Side-chain replacements in an antibody Fv designed against an MmcQ-like protein

The starting design is an antibody Fv that sits on a largely helical surface of an MmcQ-like protein, mainly through its heavy-chain loops. All structures and changes in binding described here are computed, and none is confirmed by measurement.

Target: MMTHKELEEYLLGFPNTWLDFPFGEGTSVYKVGHKETGEGKMFGLIADGSDPLRVSLKCDPQLAETLREKYESVQPGYHLNKKHWNTIICTGQLPDEEIKDLARLSYNLVAS

Starting design: VH: QVQLVQSGAEVKKPGASVKVSCKASGYTIKDHWMHWVRQAPGQGLEWIGEFFPIFNISNYNEKFKSKATMTVDTSTNTAYMELSSLRSEDTAVYYCASGSYTADGTLESYWGQGTLVTVSS VL: DIQMTQSPSSLSASVGDRVTITCSASSSVNDIYWYQQKPGKAPKLLIYDASKLQSGVPSRFSGSGSGTDYTFTISSLQPEDIATYYCQQDHSLPYTFGQGTKVEIK

A model of the two together, with the target as the first chain:
Amino acid sequence: MMTHKELEEYLLGFPNTWLDFPFGEGTSVYKVGHKETGEGKMFGLIADGSDPLRVSLKCDPQLAETLREKYESVQPGYHLNKKHWNTIICTGQLPDEEIKDLARLSYNLVAS
Amino acid sequence: QVQLVQSGAEVKKPGASVKVSCKASGYTIKDHWMHWVRQAPGQGLEWIGEFFPIFNISNYNEKFKSKATMTVDTSTNTAYMELSSLRSEDTAVYYCASGSYTADGTLESYWGQGTLVTVSS
Amino acid sequence: DIQMTQSPSSLSASVGDRVTITCSASSSVNDIYWYQQKPGKAPKLLIYDASKLQSGVPSRFSGSGSGTDYTFTISSLQPEDIATYYCQQDHSLPYTFGQGTKVEIK
């Protein structure tokens, strides 16, 4: 399974992204937008220190519901809009490459 | 501009199969859901199923599970639906539809023009 | 399957009239969609999430409701609004449509 740092590096590899802590310590938030003005929107969130690693990603509601039905490790977004957000528990049920695909989809949704 | 272009009308005999295509342009079909819907002449809309190409996940309306097979060829950006063992009651216009929610929560929706499949004895 | 029942099945109204269509679900649903379909054309999404207007849709169209009872309204009917209107639920598979409401101008 990816570590927090590996997943963070992947998330920050997308264009015009930065790390922020709008909810204080313990929650890493990954935003996309206009770095120069600070205008941006969240596309990813990692619960710091989580084991297994927990990442919340924006998801099309139809895909989100289908994933939740198929995978125990995919749950409604924790403290987030549950229609549009999933929390993924990185147990290995979803391979790292599929978690990366979901991260890319989240970025595309928010960056558009 | 996003566009879904479907294959042309088909006339088939009972017992035959047909494969309807739905070619996407202006977006990457792999990253979006695809629905198939049919409409018999003079009738309402009926949901056949949905497909999520990125994870190769399909969900069928149970009514169509033994009738329809949905696939996607990501290299040609084209969705397909095959209908088997055609009967006269399968005569309908078949639509593909796709969409996604944008960052601000707005739904974008795209529909193909429809494909008439006529099954005649 | 969740059954979606539209009322009325057809209506005839004058230009400028307020038109109301209802959609009743056989069990509670989260949200519904409203589509407009003109003869020989694919359905066009007008309203999503029960009440949100699709981009480019005139403000005379609106939707409301929750649970089992949903309403679609055209505040001032126009000639180009002649169509059949469908509701659809996306709460539970299969995603069922209402039977449709045909709207005509008298």

Binder residues carry H: for the heavy chain or L: for the light chain, and target residues have no prefix. Numbering is sequential along each chain and follows no antibody scheme.

CDR-H2 lays hydrophobic side chains against a patch that includes Leu63, Leu102 and Leu105. CDR-H1 forms a salt bridge with Arg104 and hydrogen bonds with Asp60 and Gln62. CDR-H3 meets Lys58, Pro61, His84, Leu109 and Val110, while L:Asp31 and L:Asp49 pair with Lys83. Each design is built from and compared with the incumbent, the best design so far.

1. The first design combines H:W33N, H:I54Q and L:Y95T. In the incumbent, H:Trp33 hydrogen-bonds to Asp60 and rests against Gln62, H:Ile54 contacts Asp101 and Leu105, and L:Tyr95 has no steady partner. Predicted affinity is much lower. The complex cannot be modelled reliably, so the new contacts are unknown. Loss of nonpolar surface is a plausible cause, but no single replacement can be blamed.

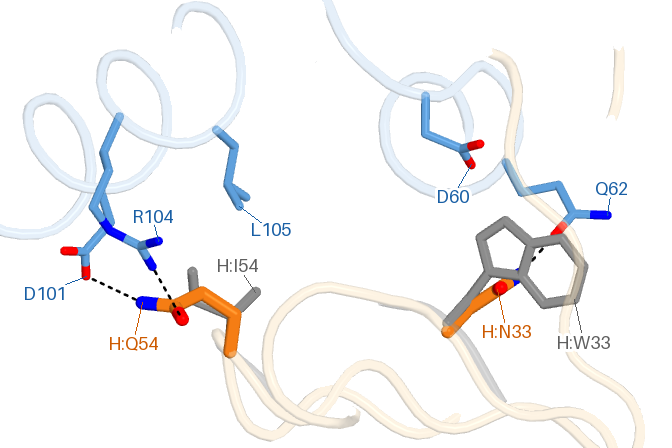
H:I54Q and H:W33N near Asp60, Gln62, Asp101 and Leu105, with old side chains gray, new ones orange and target residues blue. Dashes in these pictures mark polar contacts in a single prediction; the text counts only contacts that most of the models share.

2. H:W33F puts a smaller aromatic ring in place of the CDR-H1 indole that meets Asp60 and Gln62. Predicted affinity is about the same. H:Phe33 lies against both residues without the hydrogen bond, which suggests that ring packing matters more here than the bond does.

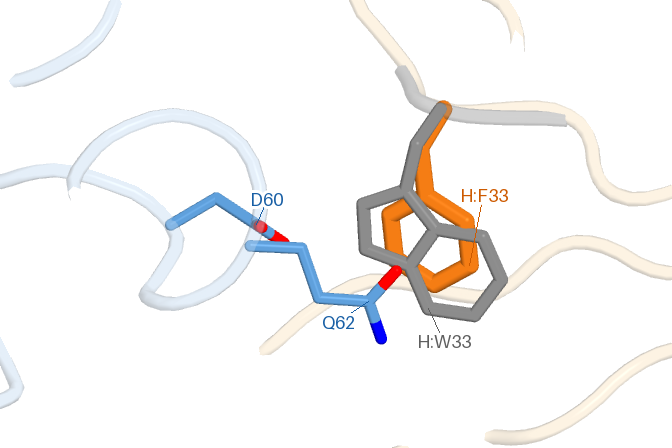
H:W33F beside Asp60 and Gln62.

3. H:D31G, H:E50H and L:Y33T are made together. H:Asp31 pairs with Arg104 and contacts Leu105, whereas H:Glu50 only grazes Gln62 and Thr66, and L:Tyr33 grazes Gln62. The set is predicted to weaken binding. H:Gly31 loses the salt bridge, H:His50 remains marginal, L:Thr33 makes no lasting contact, and nearby aromatic packing shifts. The missing charge pair may explain the loss, although its effect is not isolated.

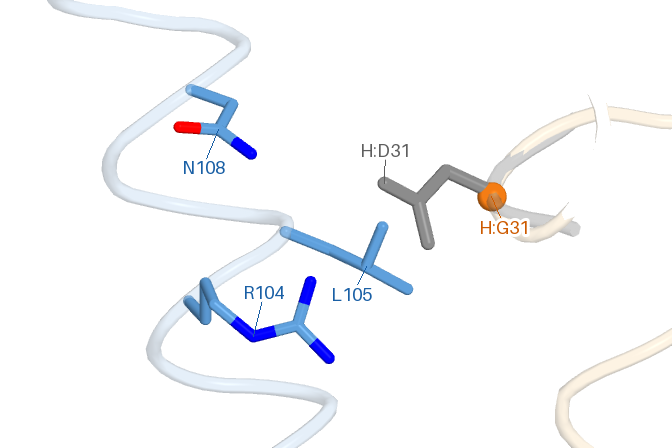
H:D31G with Arg104, Leu105 and Asn108.

4. This design carries H:I57T, H:Y101F and H:T102N. H:Ile57 lies against Thr66 and Lys70, H:Tyr101 against Pro61 and His84, and H:Thr102 brushes Leu109 and Ser112. Predicted affinity falls sharply. No dependable binding geometry emerges, leaving open whether the smaller side chain at H:57, the lost tyrosine hydroxyl or the combination is responsible.

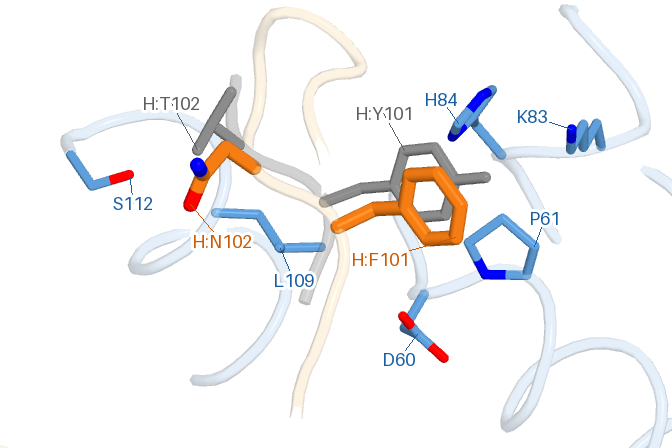
H:Y101F and H:T102N among Pro61, His84, Leu109 and Ser112.

5. H:D31E adds a methylene to the CDR-H1 acid that meets Arg104 and Leu105. Predicted affinity is lower. H:Glu31 keeps both interactions, while H:Phe55 loses touch with Leu67. Charge alone therefore seems insufficient, and the longer side chain may fit the site less comfortably.

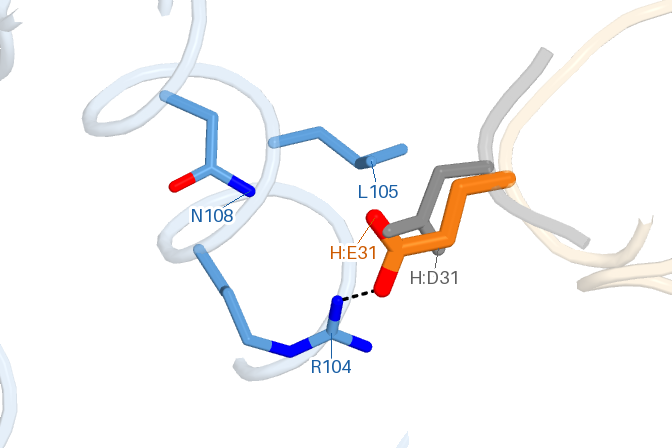
H:D31E beside Arg104, Leu105 and Asn108.

6. H:D31E, at the partner of Arg104, is now joined by H:F52Y and H:F55W in CDR-H2. H:Phe52 contacts Gln62, Leu63 and Thr66, and H:Phe55 sits among Leu63, Leu67, Glu98, Asp101 and Leu102. These replacements are predicted to weaken binding greatly, and the placement of the Fv becomes uncertain. Enlarging both rings may crowd the patch, adding to the cost of the glutamate.

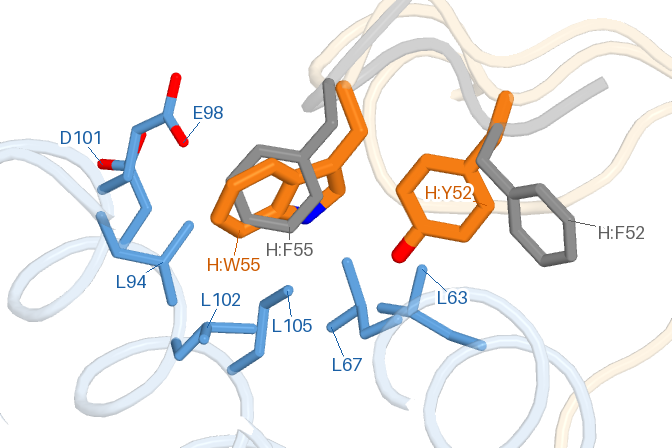
H:F55W and H:F52Y with Leu63, Leu67, Glu98, Asp101, Leu102 and Leu105.

7. H:F55R introduces a positive charge where the phenyl ring meets Leu63, Leu67, Leu102 and the acids Glu98 and Asp101. Predicted affinity is far lower, with no trustworthy model of the complex. Despite its acids, the site probably behaves as a hydrophobic pocket, where stripping water from a guanidinium group is costly.

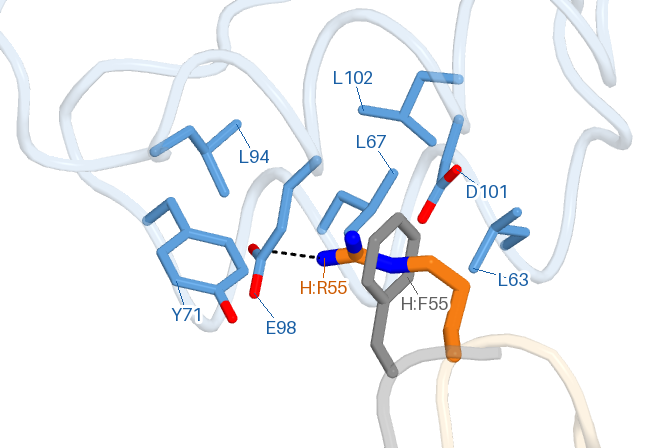
H:F55R among Leu63, Leu67, Glu98, Asp101 and Leu102.

8. In CDR-H3, H:T102R replaces a threonine that lightly touches Leu109 and Ser112. The replacement is predicted to weaken binding. H:Arg102 only grazes Leu109, and H:Ala103 gains packing against that residue. These contacts do not explain the loss, though a positive charge may be unwelcome on a loop that faces Lys58.

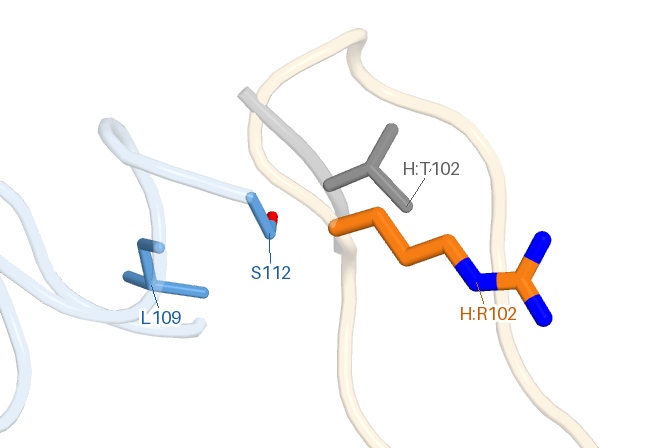
H:T102R near Leu109 and Ser112.

9. H:G105D places an acid further along CDR-H3, where glycine makes only glancing contact with His84. Predicted affinity is much higher, and this design becomes the incumbent. H:Asp105 forms a salt bridge with Lys58 and rests against His84, while its neighbour H:Asp104 gains a salt bridge with Lys41. The gain probably comes from matching an acidic loop to these lysines. Later designs are built with H:G105D in place.

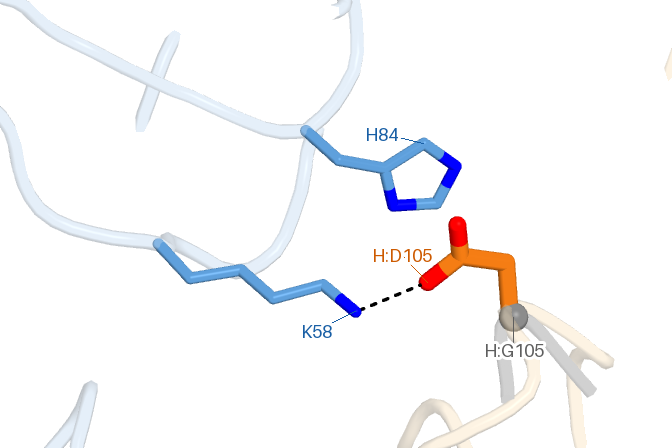
H:G105D with Lys58 and His84.

10. H:F52R, H:A103D and H:D105T are combined. H:Phe52 contacts Gln62, Leu63 and Thr66; H:Ala103 touches Val110 and makes a backbone hydrogen bond to Lys58; H:Asp105 engages Lys58 and His84. Predicted affinity drops steeply, and no reliable arrangement is found. Removing the salt-bridge partner of Lys58 and charging two nonpolar positions could each contribute.

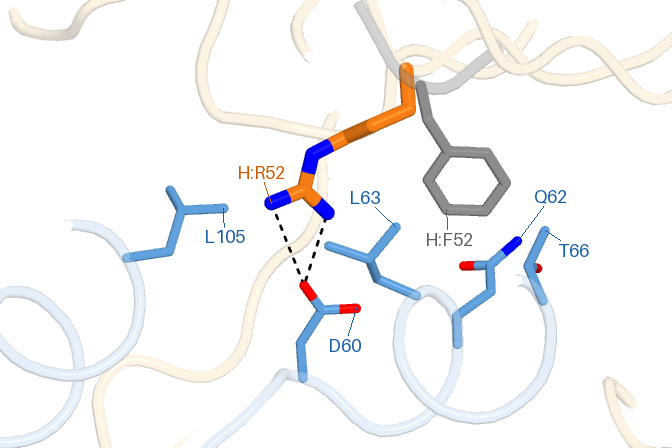
H:F52R near Asp60, Gln62, Leu63, Thr66 and Leu105.

11. H:T102N is made alone, at a threonine that now just brushes Leu109. Predicted affinity is essentially unchanged. H:Asn102 stays at the fringe of Leu109 and Ser112. This tolerance suggests that the loss in design 4 involves its other replacements, although the incumbent has changed since then.

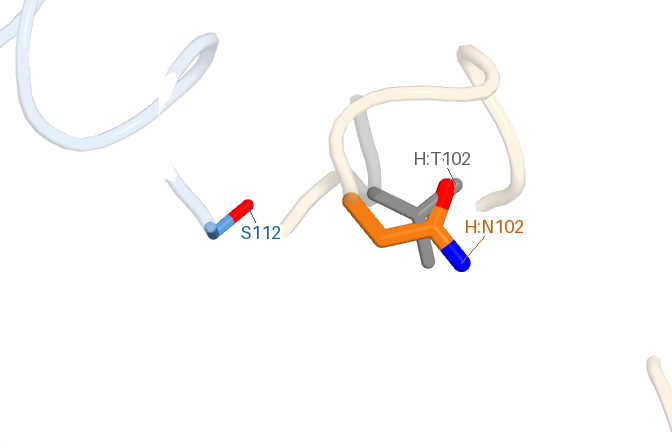
H:T102N beside Ser112.

12. L:D90E lengthens a CDR-L3 acid that scarcely reaches Gln62 and Glu65. Binding is predicted to stay about the same. L:Glu90 gains a hydrogen bond to Gln62, whose benefit may be offset by desolvating and ordering a flexible side chain. The replacement is not kept.

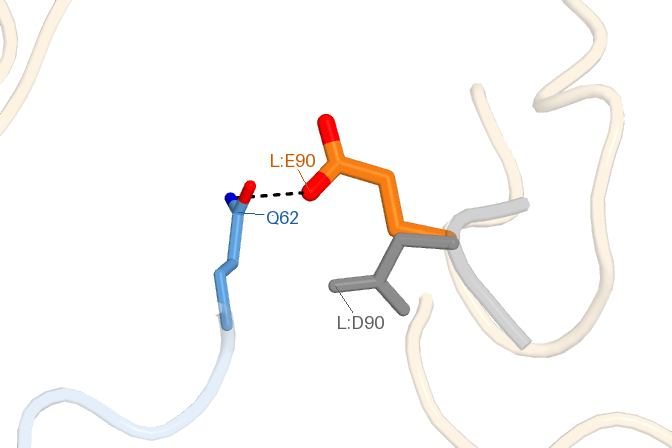
L:D90E beside Gln62.

13. The next design combines H:D31N, H:I54R and L:D90G. H:Asp31 pairs with Arg104, H:Ile54 lies against Asp101 and Leu105, and L:Asp90 skims Gln62 and Glu65. Predicted affinity is much lower. H:Asn31 keeps contact with Leu105 but loses the salt bridge, and L:Gly90 has no steady partner. H:Arg54 pairs with Asp101 yet also sits close to Arg104. Taking an acid away from Arg104 while adding a like charge beside it probably outweighs the new pair.

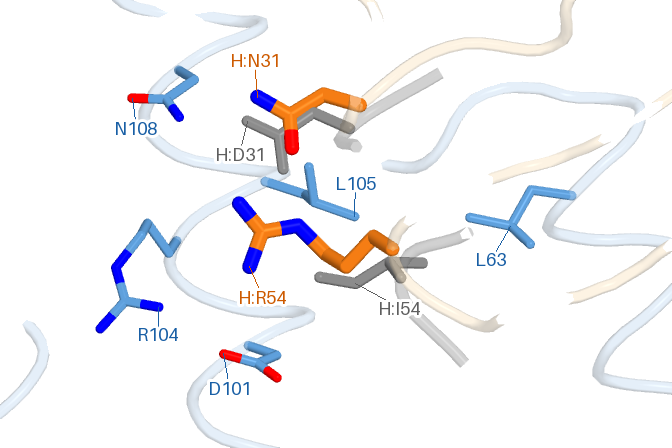
H:I54R and H:D31N with Asp101, Arg104 and Leu105.

14. H:E50A and H:T102V alter residues that graze Gln62 and Leu109 respectively, and the accompanying L:D49Y replaces a CDR-L2 salt-bridge partner of Lys83. Predicted affinity holds level, so the incumbent stays. L:Tyr49 leans on Lys83, H:Val102 brushes Ser112, and H:Ala50 has no stable contact. H:Phe52 and H:Phe55 trade some of their packing for contact with Leu105. The salt bridge may be dispensable, or the new packing may compensate for it.

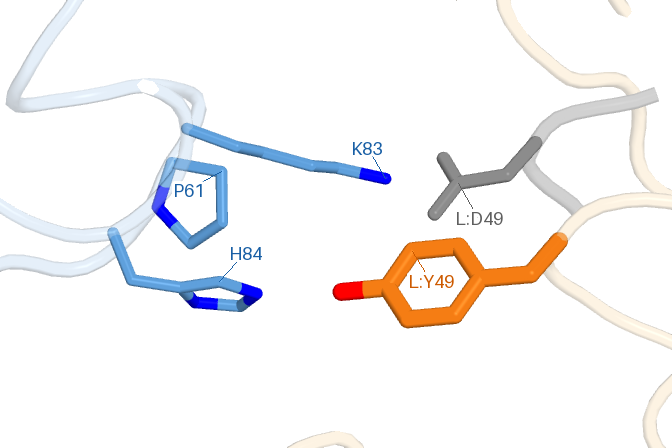
L:D49Y near Pro61, Lys83 and His84.

15. H:D31H substitutes an imidazole for the carboxylate that pairs with Arg104 beside Leu105. This is predicted to weaken binding severely. H:His31 still touches Leu105, but the salt bridge disappears and H:Ile54 loses contact with Asp101. Together with the glycine, glutamate and asparagine designs, this suggests that both the charge and the short reach of aspartate matter.

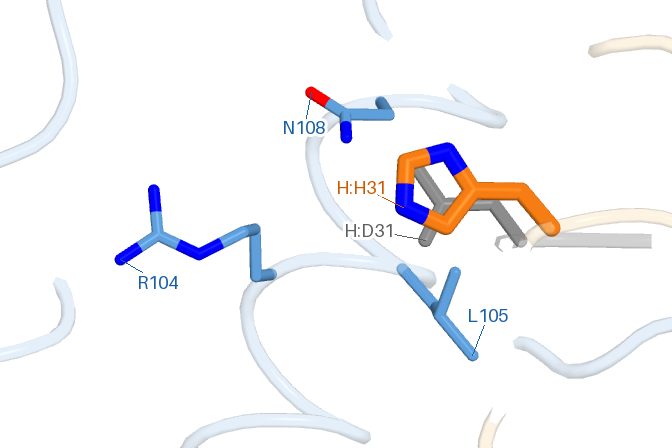
H:D31H with Arg104, Leu105 and Asn108.

16. H:F55L puts a smaller nonpolar side chain into the site lined by Leu63, Leu67, Glu98, Asp101 and Leu102. Predicted affinity is about equal to the incumbent's. H:Leu55 retains only Leu63, while H:Trp33 gains Leu63, H:Phe52 shifts to Leu105, and H:Glu50 takes over from H:His35 in bonding to Gln62. The contrast with arginine suggests that nonpolar character matters more here than the ring itself.

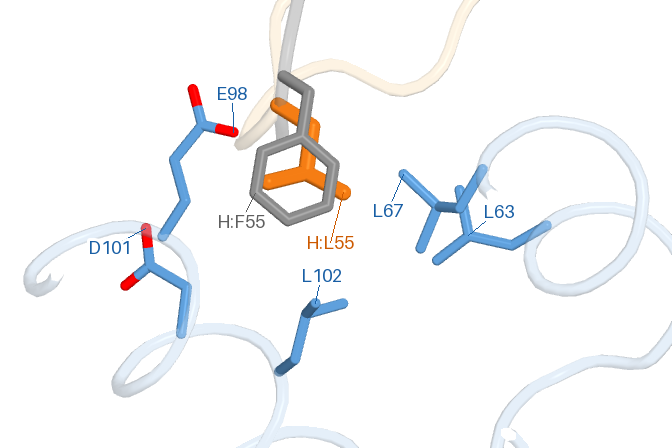
H:F55L among Leu63, Leu67, Glu98, Asp101 and Leu102.

17. H:W33F, H:I54L and H:S100L are made together. H:Trp33 meets Asp60 and Gln62, H:Ile54 meets Asp101 and Leu105, and H:Ser100 has no steady target contact. The set is predicted to strengthen binding, and all three replacements pass into the new incumbent. H:Phe33 lies against Gln62 and Leu63, H:Leu54 keeps the partners of the isoleucine, and H:Leu100 still has none. H:Glu50 and L:Tyr95 gain hydrogen bonds to Gln62, H:Phe55 exchanges Leu67 for Leu105, and H:Phe52 leaves Gln62 and Thr66. Better seating of the loops is a possible reason, but no replacement can be credited alone.

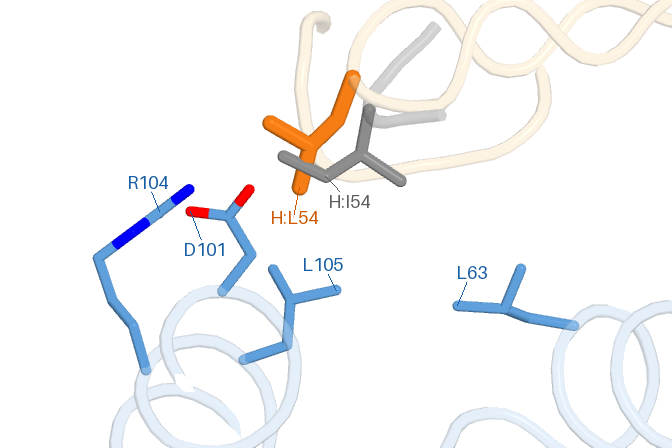
H:I54L with Leu63, Asp101, Arg104 and Leu105.

18. H:Y101W enlarges the CDR-H3 ring that rests on Pro61 and His84. Predicted affinity shows no clear change, and the tyrosine stays. H:Trp101 also reaches Asp60 and Lys83, but covering these charged residues apparently adds little.

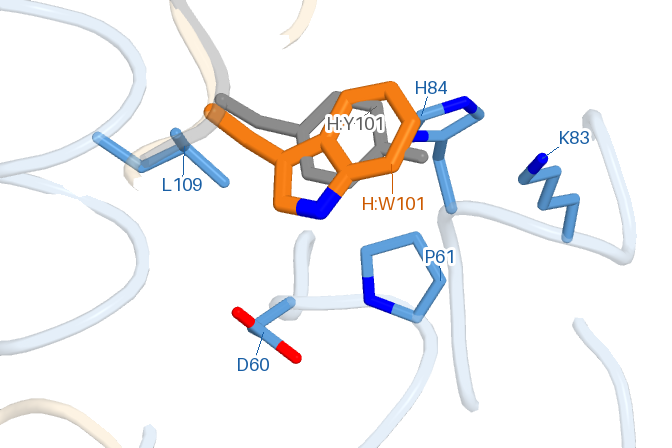
H:Y101W among Asp60, Pro61, Lys83 and His84.

Design 17 is the best overall, with much higher predicted affinity than the starting design. It carries H:W33F, H:I54L, H:S100L and H:G105D.

Final design: VH: QVQLVQSGAEVKKPGASVKVSCKASGYTIKDHFMHWVRQAPGQGLEWIGEFFPLFNISNYNEKFKSKATMTVDTSTNTAYMELSSLRSEDTAVYYCASGLYTADDTLESYWGQGTLVTVSS VL: DIQMTQSPSSLSASVGDRVTITCSASSSVNDIYWYQQKPGKAPKLLIYDASKLQSGVPSRFSGSGSGTDYTFTISSLQPEDIATYYCQQDHSLPYTFGQGTKVEIK

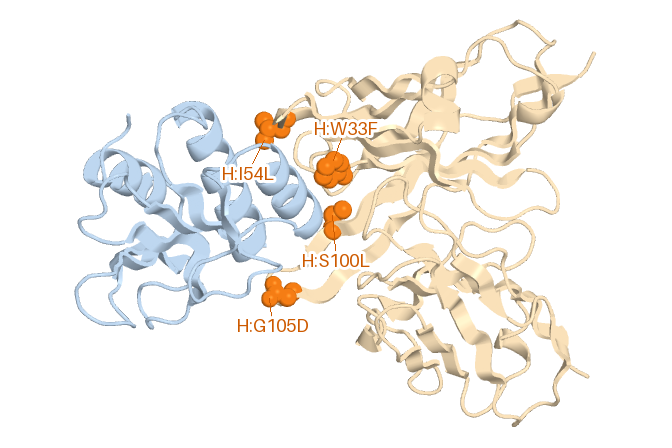
The final complex, with the target pale blue, the binder pale orange and the side chains that differ from the start as orange spheres.

Against this target, the predictions favor a hydrophobic contact patch supported by well-placed acids. The clearest gain comes from aspartate at H:105, which pairs with Lys58 while H:Asp104 pairs with Lys41. Aspartate is also preferred at H:31, opposite Arg104, where even glutamate lowers predicted affinity. The light-chain acids appear less decisive: L:Asp49 pairs with Lys83 but is replaceable in one combination, and L:Asp31 ends up near the like charge of Glu65.

The patch around Leu63, Leu102 and Leu105 is best matched in these models by phenylalanine at H:52, leucine at H:54, and phenylalanine or leucine at H:55. The support for H:Leu54 comes only in company with H:Phe33 and H:Leu100. Aromatic rings suit H:33, by Gln62, and H:101, by Pro61 and His84, while H:His35, H:Glu50 and L:Tyr95 supply hydrogen bonds to Gln62.

The predictions disfavor arginine in the hydrophobic part of CDR-H2 or at H:102, and every tested replacement of H:Asp31. Combinations that enlarge both CDR-H2 rings or exchange packing residues for polar ones also fare poorly. An extra hydrogen bond or a broader ring contact does not by itself ensure higher predicted affinity.